An acyl carrier protein from Pseudomonadota poses a problem of mixed chemistry. At the site considered here, hydrophobic side chains on helices lie beside charged residues and loops with exposed backbone. A nanobody binding there has to cover the nonpolar surface without burying polar groups that then lack a partner.

Target sequence: MRNDNGDMPSKDQVIETVLDILVRITGLDEREQLSGATNPAKDLHVDTDDLSVFIAEVERHFHIDAPQVEWFGIDGTIESVSSLVLRHLSK

Starting nanobody: QVQLVESGGGLVQAGGSLRLSCAASGFTFSDYVDWWYRQAPGKEREWVAAIYDLTGRIWYADSVKGRFTISRDNAKNTVYLQMNSLKPEDTAVYYCNVKELYYGYFGTQYWGQGTQVTVSA

The two are predicted to dock like this:
Amino acid sequence: MRNDNGDMPSKDQVIETVLDILVRITGLDEREQLSGATNPAKDLHVDTDDLSVFIAEVERHFHIDAPQVEWFGIDGTIESVSSLVLRHLSK
Amino acid sequence: QVQLVESGGGLVQAGGSLRLSCAASGFTFSDYVDWWYRQAPGKEREWVAAIYDLTGRIWYADSVKGRFTISRDNAKNTVYLQMNSLKPEDTAVYYCNVKELYYGYFGTQYWGQGTQVTVSA
């Protein structure tokens, strides 16, 4: 997915969007306390159902289809999710 | 405590073969992926092979498909990387890695110390 100018989004822009998706899926109230360093499973105890929806919604929003092995390979932070997204946008 | 110990690295001529081993101990989780990564000087660490223990599904990076084979011996709790038709560009430190999956996705990872593979022209 490209931004309004047709350019590739920055990593910071992807992080903000991924965090907005996370908040929407989980109903968390504390958006400003979240960052690229946040690990939804480890830090916020987001459960299996919400993690599955989160990953699906990230892929749907950015129009990406990342292989399962790549999702297995990230460290679970929002930054790592965002880096995965960027790699697939640049394909 | 989780401990991963690689062995089997060394110097080999181009076209040759090596078999790396990763002996694991001290972990009790059941949902995990075994990995081989490598890092060449001045480059980012990259994965080359993975095996998902629960299903036996295997993945390879394009750069090693058809030349490298990952396998696991559950009796020995050891993961192997058979590397055939080696090229100088395969020269790197090879690391085994285990990623425990939380809820099938995000997890904790563990690294071995690495074993050097050098492929001479």

All the structures and binding outcomes here were computed, and none was measured. Numbering is sequential along each chain, not by an antibody scheme, and every substitution was in the nanobody.

At the start, the nanobody's Val33, Trp35, Trp47, Tyr52, Trp59 and Leu101 gathered around the target's Val69 and Phe72. Further along CDR3, Tyr103, Tyr105 and Phe106 reached toward the target's Thr48, Leu51 and Ile55.

## Position 106, methionine

Changing phenylalanine 106 to methionine left predicted binding essentially unchanged. The ring had rested against the target's Leu51, Ile55, Ile74 and Gly76. Methionine kept Ile74, touched Asp75 and made a backbone hydrogen bond to Asn39, while the nanobody's Tyr105 gained contacts with the target's Pro40, Ala41 and Gly76. Gains and losses apparently balanced, and the starting design was kept.

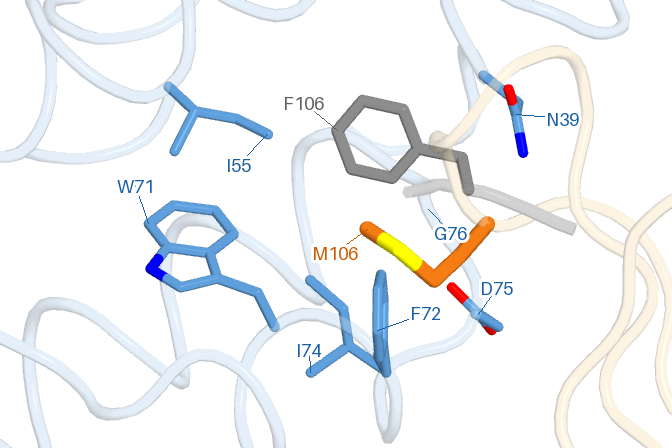
Phenylalanine 106 (gray) to methionine (orange), with target residues including Asn39, Ile55 and Ile74 in blue. The close-ups each come from a single predicted structure, whose polar contacts are dashed; the text follows the consensus of the predictions, so the two can differ.

## Position 104, asparagine

The design with glycine 104 to asparagine ranked better. Glycine had only grazed the target's Phe72, whereas the amide hydrogen-bonded to Ser52 and the backbone of Thr48. The nanobody's Lys99 also traded its contact with Gly73 for hydrogen bonds to the backbone of the target's Phe72 and Ile74, and Tyr103 exchanged Thr48 for Ala41. Satisfying these polar groups probably helped anchor CDR3. This became the best design so far.

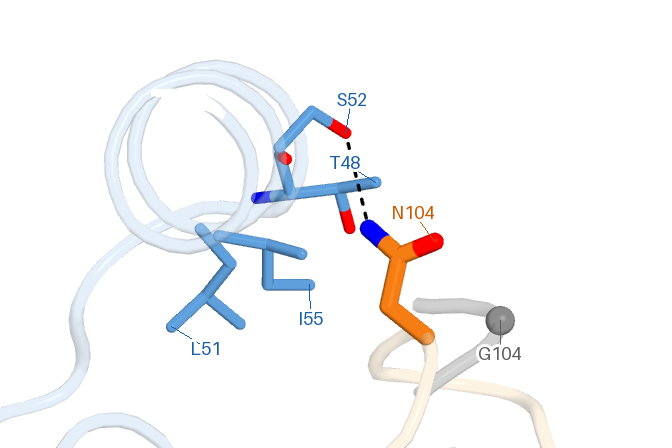
Glycine 104 to asparagine, with the target's Thr48, Leu51, Ser52 and Ile55.

## Position 103, asparagine

Tyrosine 103 to asparagine ranked far lower. The CDR3 tyrosine had lain against the target's Ala41, and without it no reliable complex was predicted. A short polar amide is probably a poor replacement for a ring on that nonpolar surface.

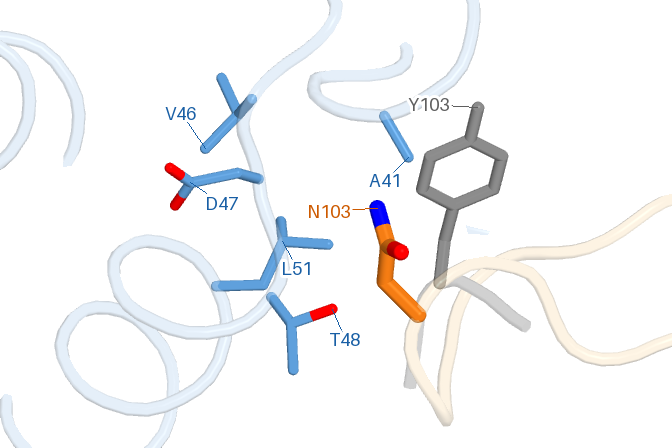
Tyrosine 103 to asparagine, near the target's Ala41, Asp47 and Thr48.

## Position 52, arginine

With tyrosine 52 to arginine, in CDR2, predicted binding was greatly reduced. Tyrosine only brushed the target's Phe72 at this stage, yet the variant could not be placed with confidence. So light a contact does not explain so large a loss.

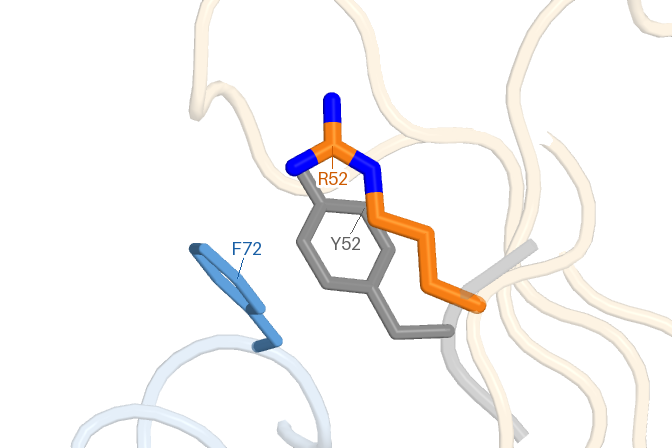
Tyrosine 52 to arginine, beside the target's Phe72.

## Position 103, tryptophan

Tyrosine 103 to tryptophan ranked much worse. No dependable binding mode emerged to replace the one with tyrosine against the target's Ala41. Since both a smaller amide and a larger ring had fared badly, the position seemed to need something close to tyrosine's size and shape.

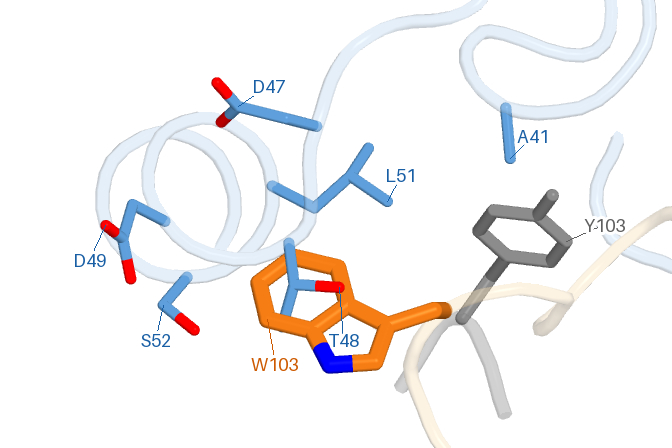
Tyrosine 103 to tryptophan, laid onto the earlier design's pose near the target's Ala41, Thr48 and Leu51.

## Position 35, leucine

Tryptophan 35 to leucine was expected to reduce affinity sharply. This CDR1 indole had spanned the target's Val69, Phe72 and Gly73, and the leucine variant's placement was uncertain. Leucine is hydrophobic too, but presumably too small to cover the same patch.

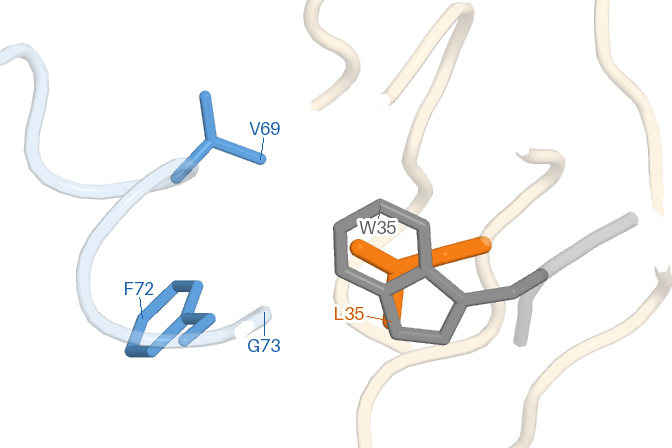
Tryptophan 35 to leucine, with the target's Val69, Phe72 and Gly73.

## Position 105, methionine

For tyrosine 105 to methionine, the modelled interaction got much weaker. The tyrosine had by now settled among the target's Ile55, Gln68, Trp71, Phe72 and Ile74, while methionine yielded no trustworthy complex. A broad, rigid ring probably fills this partly aromatic pocket better than a thin, flexible chain.

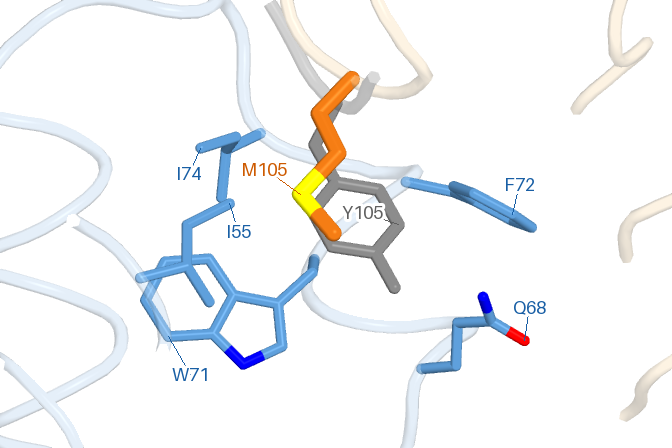
Tyrosine 105 to methionine, among the target's Ile55, Gln68, Trp71, Phe72 and Ile74.

## Position 52, lysine

Tyrosine 52 to lysine ranked far worse. As with arginine, a light touch on the target's Phe72 gave way to an unreliable prediction. A positive charge may be unwelcome in this largely aromatic cluster, though the contacts did not establish that.

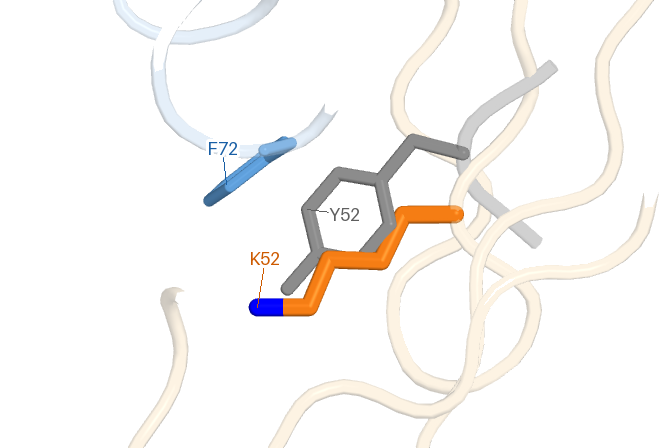
Tyrosine 52 to lysine, next to the target's Phe72.

## Position 99, glycine

Replacing lysine 99 with glycine reduced predicted binding. The hydrogen bonds to the backbone of the target's Phe72 and Ile74 disappeared, and the nanobody shifted. Its Asn104 lost the bond to Ser52, and its Tyr105 left Gln68 and Trp71. New contacts with the target's Ala41, Thr48 and Ser52 did not compensate. Lysine's amino group, well suited to exposed carbonyls, seems to have held CDR3 in register.

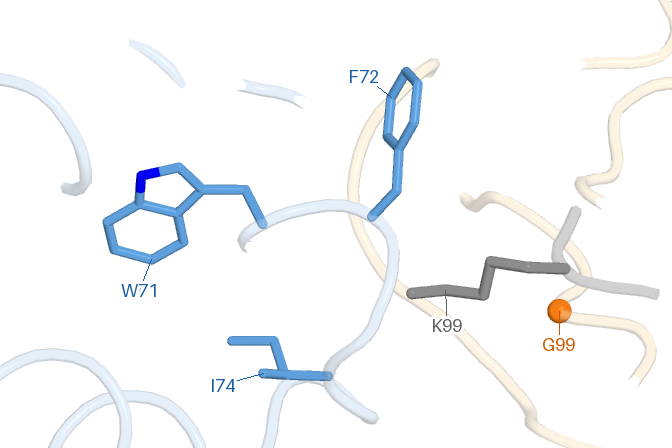
Lysine 99 to glycine, with the target's Trp71, Phe72 and Ile74.

## Position 109, methionine

Glutamine 109 to methionine, late in CDR3, was expected to enhance affinity. Glutamine had hydrogen-bonded to the backbone of the target's Ile74, whereas methionine lay along Gly73 and Asp75. Covering that loop may have been worth more than the bond, particularly as Lys99 already supplied a donor to Ile74. The substitution joined Asn104 in the best design so far.

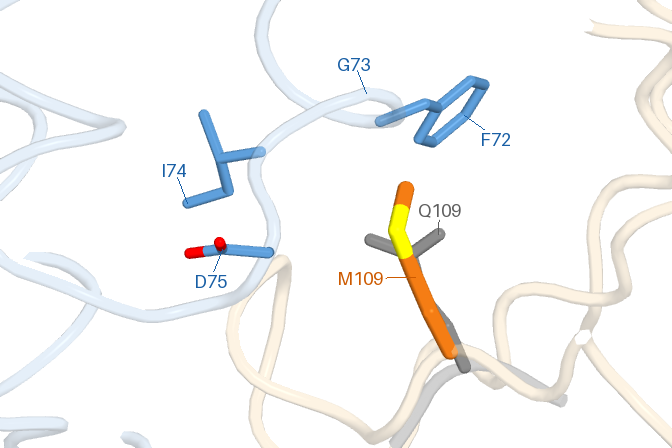
Glutamine 109 to methionine, along the target's Phe72, Gly73, Ile74 and Asp75.

## Position 106, leucine

Phenylalanine 106 to leucine ranked far lower. The ring now occupied a pocket formed by the target's Pro40, Leu51, Phe54, Ile55, Ile74, Gly76 and Val81, and with leucine no convincing complex was found. A short, branched side chain may not reach deeply enough. The longer methionine had been tolerated, but in the starting design, where this position's contacts were less extensive.

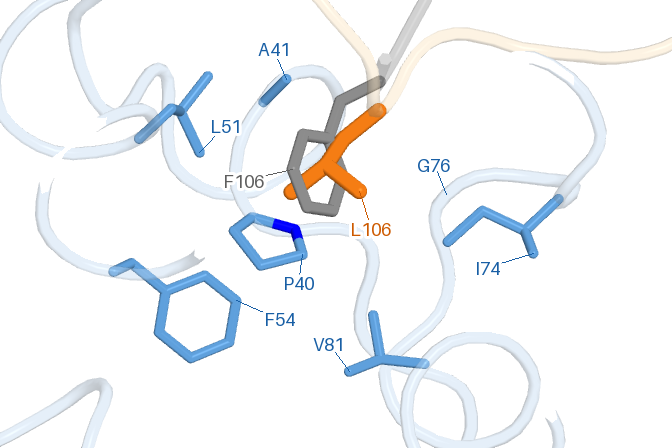
Phenylalanine 106 to leucine, amid target residues including Pro40, Leu51, Phe54 and Val81.

## Position 52, phenylalanine

Predicted binding fell steeply with tyrosine 52 to phenylalanine. Tyrosine now sat against the target's Phe72, and removing just its hydroxyl left the complex uncertain. Neither charge nor loss of the ring could therefore be the whole story here. The hydroxyl may support the nanobody's own structure, since no hydrogen bond to the target accounted for it.

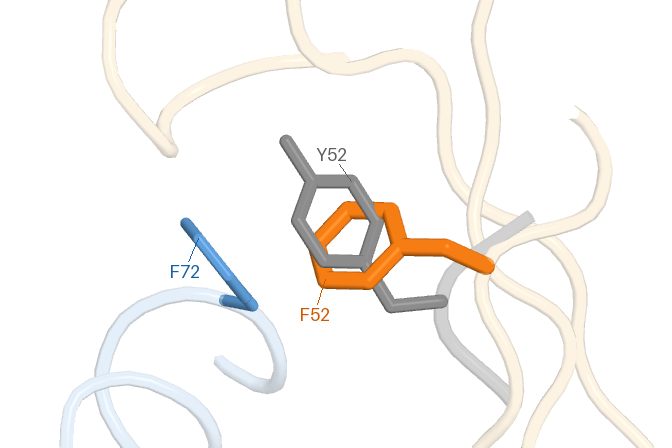
Tyrosine 52 to phenylalanine, facing the target's Phe72.

## Position 102, threonine

Tyrosine 102 to threonine ranked higher. This CDR3 tyrosine had made no lasting contact with the target, and threonine only skimmed Thr48, so the contacts hardly explain the gain. A small, beta-branched residue may have favored a suitable loop shape. Thr102 was carried forward with Asn104 and Met109.

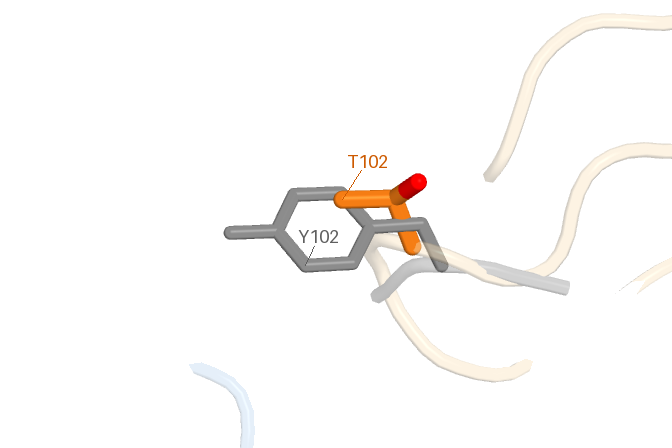
Tyrosine 102 to threonine, with no target residue close enough to be drawn.

## Position 100, glutamine

The modelled interaction got weaker with glutamate 100 to glutamine. The CDR3 glutamate had formed a salt bridge with the target's Lys42, while glutamine found no consistent partner. The two side chains are nearly the same size, which points to the negative charge as the useful feature.

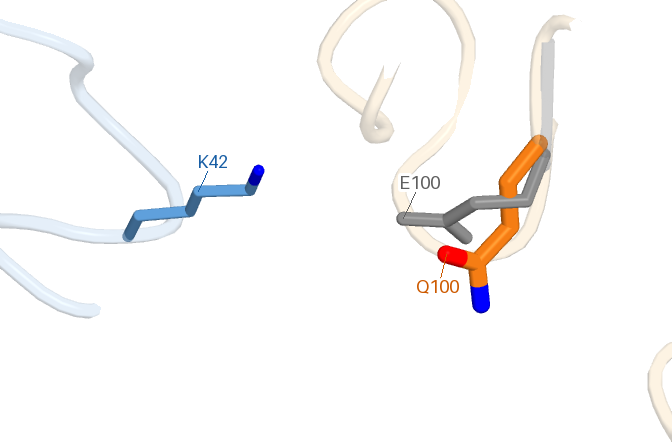
Glutamate 100 to glutamine, opposite the target's Lys42.

## Position 52, arginine again

Tyrosine 52 to arginine, now made alongside Thr102, Asn104 and Met109, ranked much lower. This time a complex could be modelled, but arginine only grazed the target's Phe72, which tyrosine had met properly. A new hydrogen bond from the nanobody's Tyr105 to the target's Gln68 did not offset the loss.

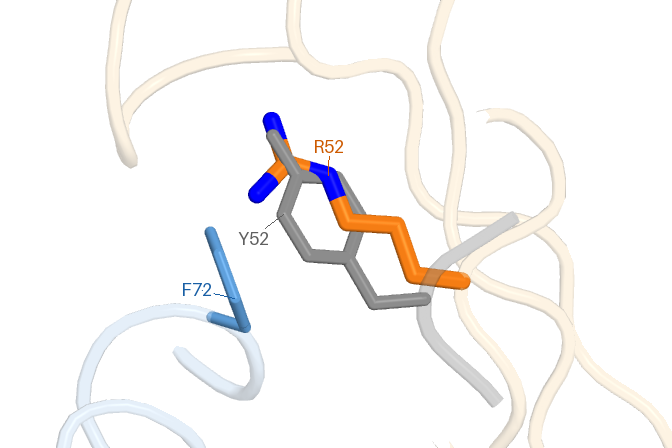
Tyrosine 52 to arginine, shown with the target's Phe72.

## Position 52, lysine again

In the same background, tyrosine 52 to lysine was expected to reduce affinity greatly. Where tyrosine had leaned on the target's Phe72, lysine again gave no credible arrangement. The gains elsewhere had apparently not eased the dependence on tyrosine.

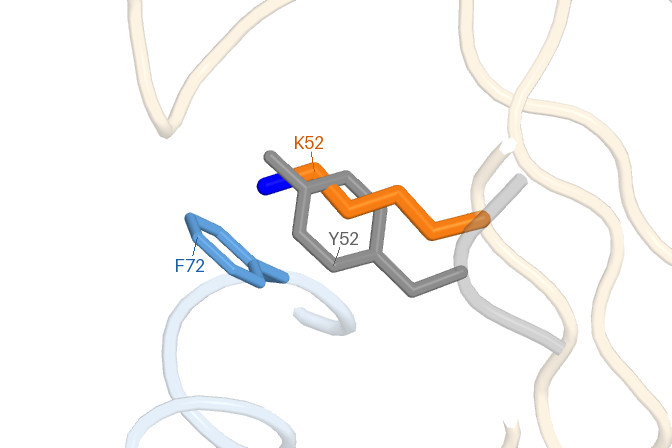
Tyrosine 52 to lysine, shown with the target's Phe72.

## Position 105, histidine

Tyrosine 105 to histidine ranked far worse. Histidine kept the contacts with the target's Ile55, Trp71, Phe72 and Ile74, losing only Gln68. That difference seems small for such a drop, but a smaller, more polar ring probably fills this hydrophobic pocket poorly. As with methionine, tyrosine's breadth seems to have been missed.

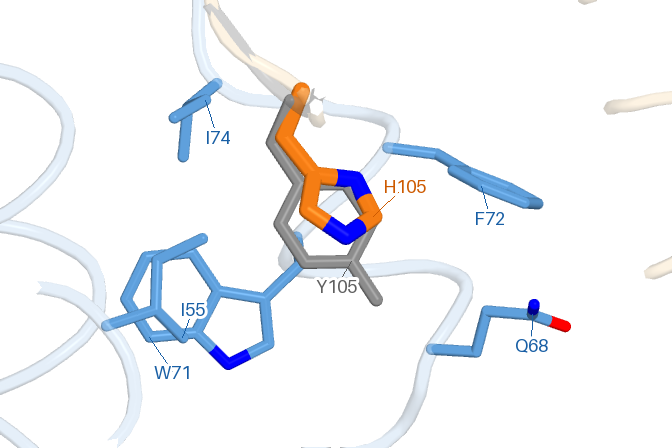
Tyrosine 105 to histidine, among the target's Ile55, Gln68, Trp71, Phe72 and Ile74.

## What the target wants

The best design overall combined glycine 104 to asparagine, glutamine 109 to methionine and tyrosine 102 to threonine. It ranked far better than the start, and its interface was predicted with confidence.

Final nanobody: QVQLVESGGGLVQAGGSLRLSCAASGFTFSDYVDWWYRQAPGKEREWVAAIYDLTGRIWYADSVKGRFTISRDNAKNTVYLQMNSLKPEDTAVYYCNVKELTYNYFGTMYWGQGTQVTVSA

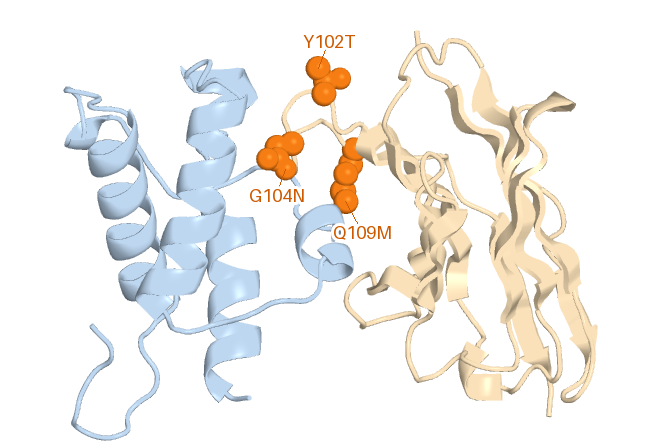
The final complex, with the target in pale blue, the nanobody in pale orange and side chains that differ from the start as orange spheres.

The predictions favored closely fitted aromatic side chains on the target's hydrophobic patches: Trp35 and Tyr52 around Phe72, Tyr105 between Ile55 and Trp71, Phe106 in the pocket by Leu51 and Phe54, and Tyr103 over Ala41 and Lys42. The nanobody's Val33, Trp47, Trp59 and Leu101 completed the cover of Val69 and Phe72, though they were never varied.

Around this core, the predictions favored polar groups with definite partners: Lys99 for the backbone of the target's Phe72 and Ile74, Asn104 for Ser52, and a negative charge at position 100 for Lys42, which the nanobody's Thr108 also hydrogen-bonded. At the edges, methionine suited position 109 and threonine position 102.

They disfavored shrinking the core aromatics, enlarging Tyr103, removing the charged side chains at 99 and 100, and every replacement tried for Tyr52, even phenylalanine.